# A nanobody against a DUF6894 protein, one change at a time

The starting nanobody lay against its target, a DUF6894 domain-containing protein from Georhizobium profundi, mainly through CDR3. The structures here were modeled, so every effect on binding is a prediction rather than a measurement.

Target: MSIPMPRYFFDVIDAAGVHRDQEGQLFPTAQAADDEALIALLDIAREDMPKRRGGSLRIDVRNDQDNSIARKFLEVHQDVIEG

Starting nanobody: QVQLVESGGGLVQAGGSLTLSCVASGRTISDYAMGWFRQAPGKEREFVAAINWNGSVTNYADSVKGRFTISRDDAKNTVYLQMNSLKPEETAVYYCAARGGRSNYPGGVLLRYWGQGTQVTVSS

Structure prediction before any mutation:
Amino acid sequence: MSIPMPRYFFDVIDAAGVHRDQEGQLFPTAQAADDEALIALLDIAREDMPKRRGGSLRIDVRNDQDNSIARKFLEVHQDVIEG
Amino acid sequence: QVQLVESGGGLVQAGGSLTLSCVASGRTISDYAMGWFRQAPGKEREFVAAINWNGSVTNYADSVKGRFTISRDDAKNTVYLQMNSLKPEETAVYYCAARGGRSNYPGGVLLRYWGQGTQVTVSS
Repeated sequence: MSIPMPRYFFDVIDAAGVHRDQEGQLFPTAQAADDEALIALLDIAREDMPKRRGGSLRIDVRNDQDNSIARKFLEVHQDVIEG
Repeated sequence: QVQLVESGGGLVQAGGSLTLSCVASGRTISDYAMGWFRQAPGKEREFVAAINWNGSVTNYADSVKGRFTISRDDAKNTVYLQMNSLKPEETAVYYCAARGGRSNYPGGVLLRYWGQGTQVTVSS
């Protein structure tokens, strides 16, 4: 009998607020979900942060028992440098 | 800014085949991961298949492995789902979804763009 793969949820927190993941996705391990959270953080930042000229972005990973198991955070700061 | 439109759904007998298409507009899909999801009446939407930005990685739900094939044609800005040996329990609305970047696992709120869906009905 195969054992169902665990489901993990990726909440995205940005300047607009918290975007709670209600669908989730199956991963073979918590480490696989954790690795995907980093990839997702960078992909979202690449698309969004140039338009906003920086900012902050966080992804919280939850397991199917609603326990937080990982957090990925990215922040881009800008200083004005005059020459 | 990406719009996705699915087509190719319809009525098919159990054991039959269908090909779904998802045409993107607004942007090219060359830097997008694409996926197919489905939702049967009274059930939660579930993952079916995904393909990464250049087609080098595909993933499938266990229930469809060996029967369904996802593919992409970036020149036509289109993603396909070939469905073979269809079963009545695969009756559902099928949705195309997209996420920018190089993920192999499009899911949840990570999917930024969704189509309107196409109905697939598999009769016994």

Numbering is sequential along each chain, with no antibody scheme. CDR3 residues R99, S103, R112 and Y113 met an acidic helical face of the target, comprising E36, D43, E47 and D48. Between them, Y105, V109 and L110 reached target F27, F10 and D21. Each mutant was made from, and compared with, the best design so far, called the reference.

## CDR3 along the acidic helix

The first mutant combined R99H and V109I. R99 had formed salt bridges with target E36 and D43 and rested on A40, while V109 lay against target F10 and D21. The pair was predicted to be harmful, and the model could not place the mutant reliably. Histidine is shorter than arginine and mostly neutral, so lost charge pairing is a plausible cause, though V109I may have contributed.

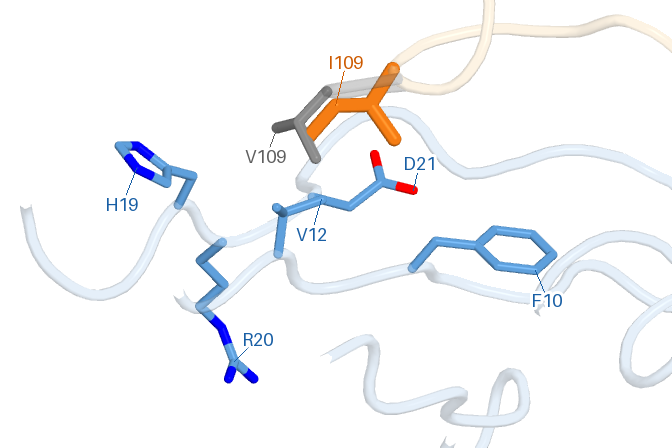
V109I near target F10, V12, H19 and D21, with the old side chain gray, the new one orange and the target's residues blue. Only one of the repeated predictions is pictured each time, with dashes for its possible hydrogen bonds; the text counts only contacts that most of the models share.

R99L with R112F replaced the same arginine and a second one, which had paired with target E47 and D48. This mutant came out behind in the prediction, also without a trustworthy binding position. Swapping two positive charges for hydrophobic groups probably suited the acidic surface poorly, but their separate costs could not be read.

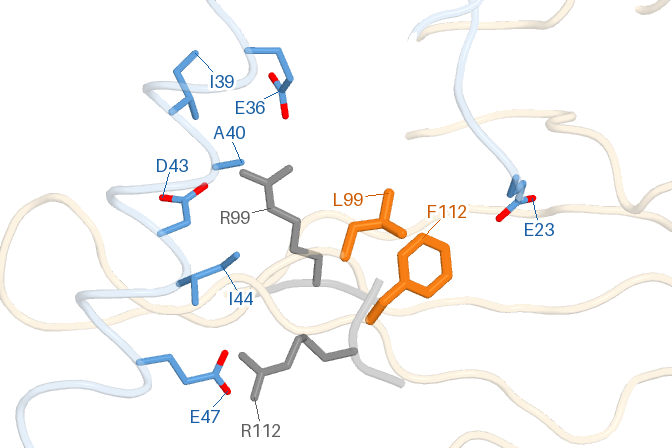
R99L and R112F, laid onto the earlier design's pose, near target E36, D43, I44 and E47.

S103A removed a hydroxyl from a serine that hydrogen bonded to target E36. The mutant was predicted to bind more weakly, and its placement was uncertain. Since only one oxygen had gone, that bond likely helped anchor the loop.

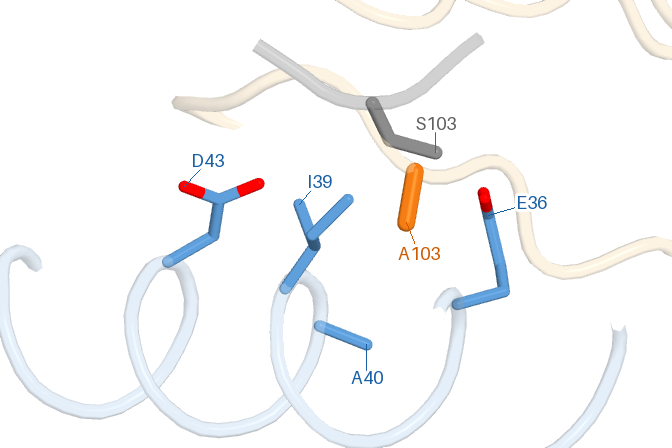
S103A beside target E36, I39, A40 and D43.

Y113H changed a tyrosine that hydrogen bonded to target E47. It was predicted to be helpful and became the reference. Histidine kept the bond and also packed against E47, perhaps because the smaller ring could sit closer. Elsewhere, V109 gained contact with target H19 and R112 paired with target D14, while framework R45 lost its salt bridge to target E23.

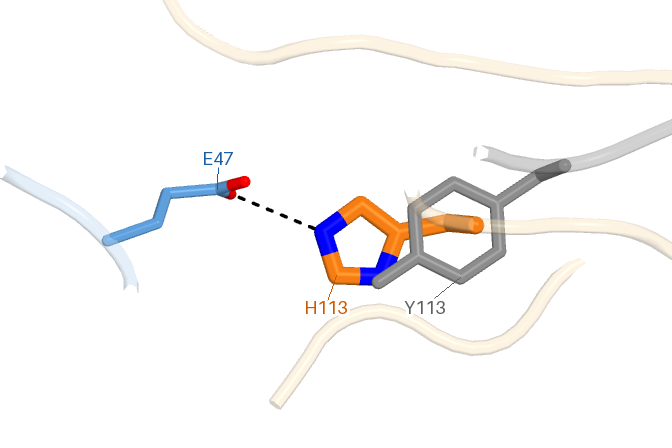
Y113H next to target E47.

## The middle of CDR3 and the target's hydrophobic patch

L110I and L111M came together. L110 had touched target F10 and A40, and L111 had no lasting partner. The mutant was superior by the score, so both changes were carried forward. I110 now rested on target I44, while M111 still made no consistent contact. The backbones of G100 and R102 gained hydrogen bonds to target E47 and D43, and S103 met target I39, although R99 let go of E36 and A40, and Y32 of E47. The loop may have settled better along the helix, but neither change could be credited alone.

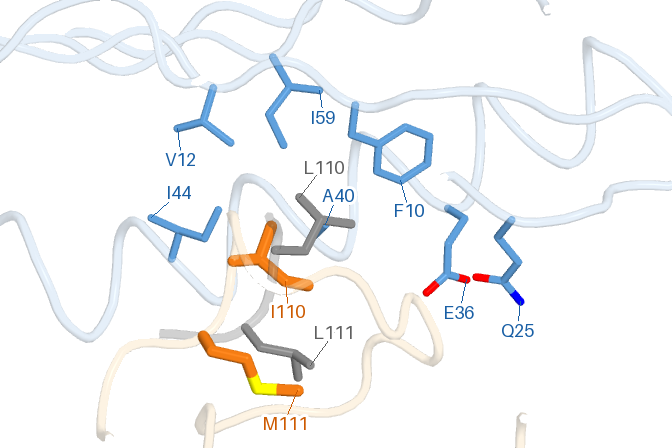
L110I and L111M with target F10, V12, A40 and I44.

S103T was paired with Y105F. In this reference, S103 bonded to target E36, touched I39 and A40, and reached D43 through a backbone hydrogen bond. Y105 lay against target F10, D21, G24, Q25 and F27, with hydrogen bonds to D21, G24 and E36. The prediction put the mutant far behind. T103 retained only the E36 bond, and F105 sat by Q25, F27 and E36, away from F10 and D21. Threonine's extra methyl, the missing tyrosine hydroxyl or both could have displaced the loop.

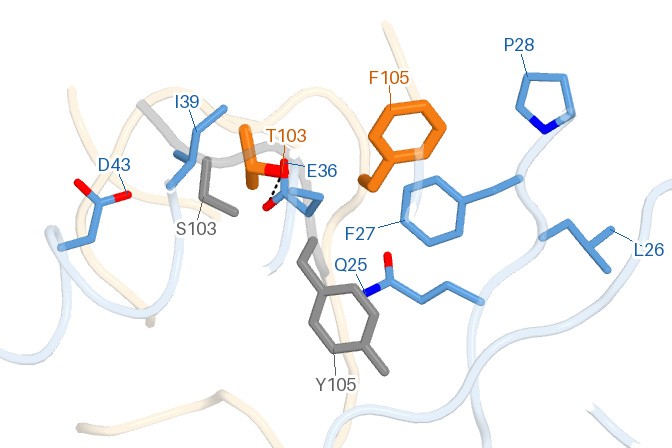
S103T and Y105F among target Q25, F27, E36, I39 and D43.

N104K with Y105M replaced that same tyrosine and its neighbor, which had a backbone hydrogen bond to target E36. Weaker binding was predicted. K104 kept the bond, added another to target Q25 and leaned on E36, but formed no salt bridge. M105 touched target F10, E36 and A40 without the tyrosine's hydrogen bonds. Their loss seems the likelier cause, though the lysine was never tested alone.

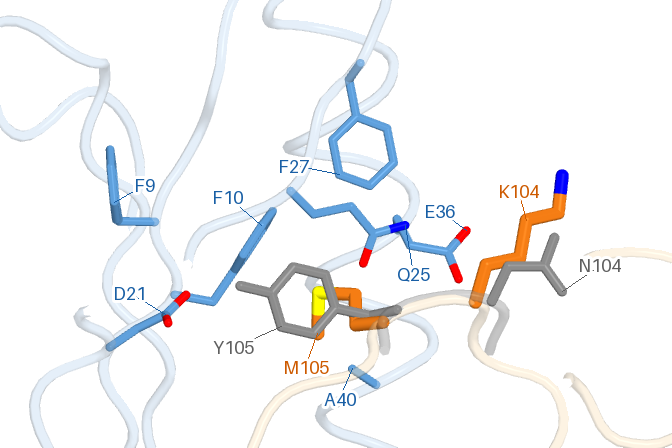
N104K and Y105M near target F10, D21, Q25, F27 and E36.

I110N put an amide where isoleucine had rested on target I44. It was predicted to be very harmful. Asparagine still touched I44 and also reached target V12, so it had not simply lost contact. More likely, a polar group paid to shed water between hydrophobic neighbors and got no hydrogen bond from the target in return. R112 also lost its packing on I44.

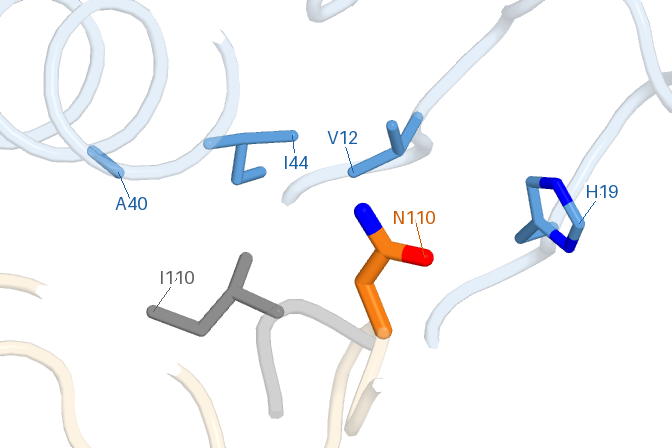
I110N among target V12, H19, A40 and I44.

## The target loop around Q25

P106I replaced a proline that had lain against target Q25. The mutant was predicted to bind more tightly and took over as the reference. I106 made a backbone hydrogen bond to Q25, as did N104, and N59 in CDR2 bonded to the backbone of target G24. Y105 gave up G24 and F27, and framework K65 came near the similarly charged target R7. Proline lacks a backbone NH and restricts the chain, so its removal may have mattered more than the isoleucine side chain.

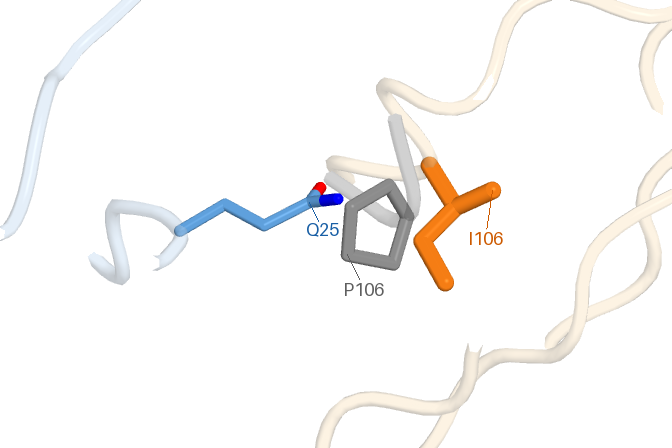
P106I beside target Q25.

G108F added a large ring to a glycine whose backbone hydrogen bonded to target E23. The change was predicted to be harmless but brought no gain, and it was not kept. Phenylalanine only grazed E23, suggesting there was room for a ring but little for it to grip.

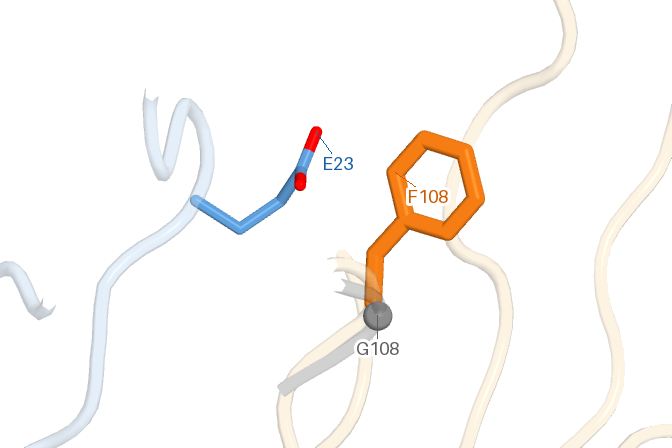
G108F next to target E23.

Y105H changed the tyrosine alone. It had been touching target F10, D21, Q25 and A40, with a hydrogen bond to D21 and a backbone one to E36. This mutant was far inferior by the score. Histidine retained just F10 and the E36 bond, and N59 lost its hold on target G24. The shorter ring probably could not span the site. Phenylalanine and methionine had also lost D21, which points to tyrosine's combination of reach and hydroxyl.

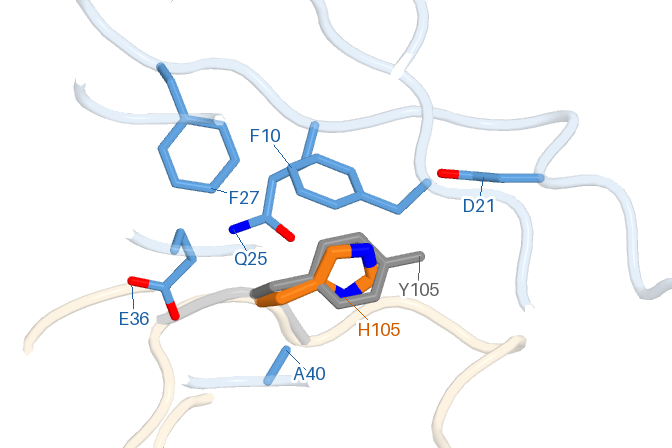
Y105H among target F10, D21, Q25, E36 and A40.

## Where CDR3 meets the helix and strands

G100P and S103L altered two residues facing the helix. G100 had a backbone hydrogen bond to target E47, and S103 still held E36, I39, A40 and D43. Much weaker binding was predicted. P100 pressed against D43 and E47, and L103 against E36, I39 and A40, but neither made a hydrogen bond, and R99 lost its salt bridge to D43. Packing apparently could not replace those polar links, although the blame could not be divided.

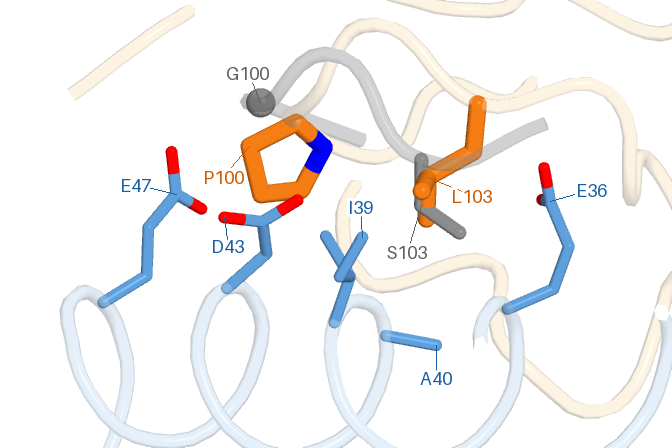
G100P and S103L along target E36, I39, A40, D43 and E47.

V109A trimmed a valine that touched target V12, H19 and D21. The prediction left it about level with the reference, which stayed in place. Alanine still reached V12 and H19, so valine's extra bulk seemed to add little.

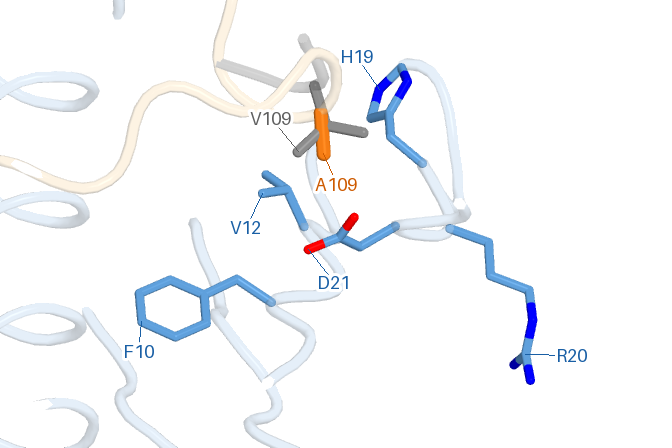
V109A near target V12, H19 and D21.

S103R put a long, positive side chain in place of the serine bonded to target E36 and D43. Despite those acidic neighbors, it came out far behind in the prediction. Arginine touched only target I39, and R102 lost its backbone bond to D43. Taken with alanine, threonine and leucine, this suggested a tight spot needing both small size and a hydroxyl.

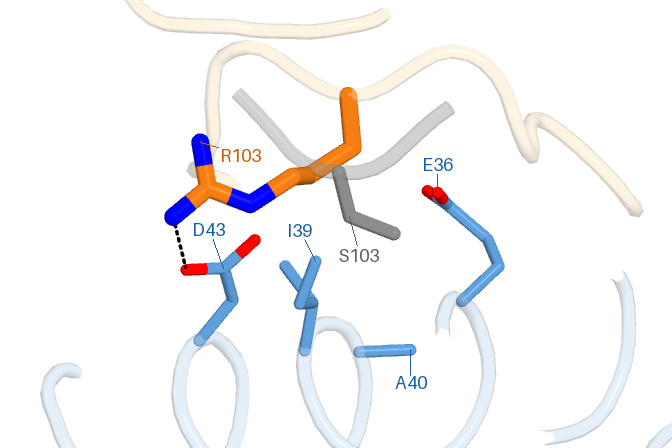
S103R beside target E36, I39, A40 and D43.

R112S shortened an arginine that lay across target I44, E47 and D48 and formed a salt bridge with D48. The change was predicted to be harmful. Serine touched only E47, and R99 lost its pairing with target D43. Both the length and the charge of arginine probably counted here.

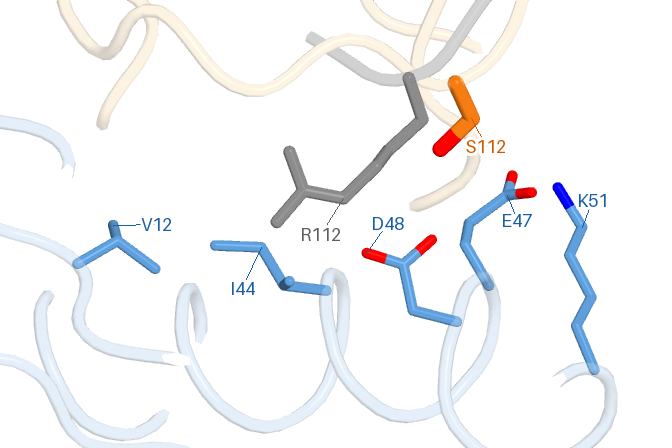
R112S near target I44, E47, D48 and K51.

## CDR2 at the edge of the site

N59D changed the asparagine that hydrogen bonded to the backbone of target G24. The mutant was inferior by the score. Aspartate made only faint contact with target G24 and Q25. Its side chain cannot normally donate a hydrogen bond, and repulsion from target E23 may have added to the cost.

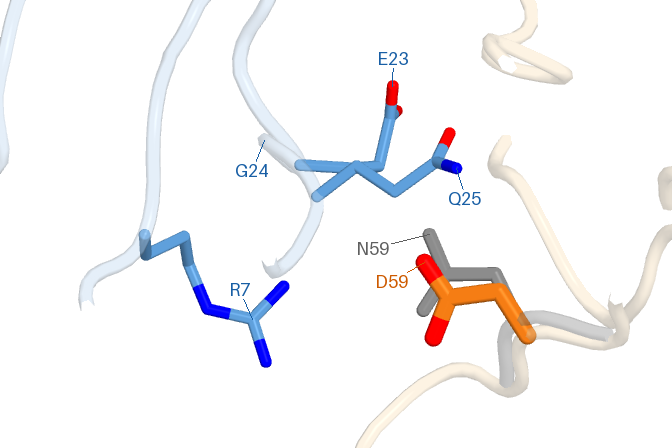
N59D near target R7, E23, G24 and Q25.

## What this surface asks of a binder

The best design carried P106I, L110I, L111M and Y113H. It came out far ahead of the start in the prediction, though its modeled interface was only moderately certain.

Final nanobody: QVQLVESGGGLVQAGGSLTLSCVASGRTISDYAMGWFRQAPGKEREFVAAINWNGSVTNYADSVKGRFTISRDDAKNTVYLQMNSLKPEETAVYYCAARGGRSNYIGGVIMRHWGQGTQVTVSS

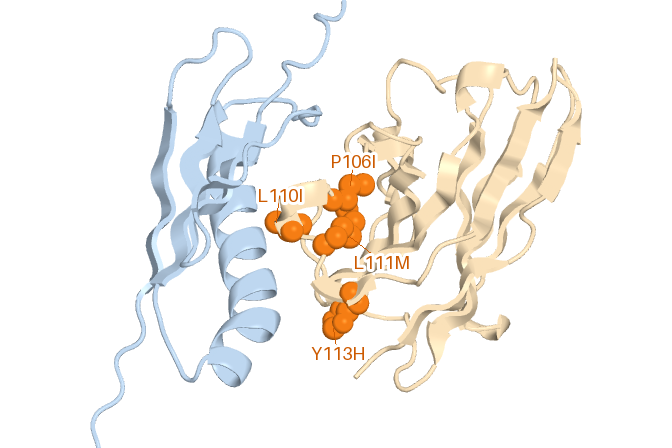
The whole final complex, with the target pale blue, the binder pale orange and the side chains that differ from the start as orange spheres.

Along the target's acidic helix, the predictions favored serine at binder position 103 for E36, arginine at 112 for D48 and histidine at 113 for E47. Arginine at 99, facing D43, also looked useful, though it was only replaced in double mutants. Toward the target's strands and loop, they favored tyrosine at 105 for F10 and D21, a hydrophobic side chain at 110 against I44, a backbone free to hydrogen bond at 106, and asparagine at 59 for G24. Positions 108 and 109 each tolerated a change without gaining from it.

The predictions argued against bulk at 103, a shorter ring at 105, a polar group at 110, acid at 59 and removal of the arginines. They favored positive charge where it could reach a carboxylate, provided the loop's hydrogen bonds stayed intact.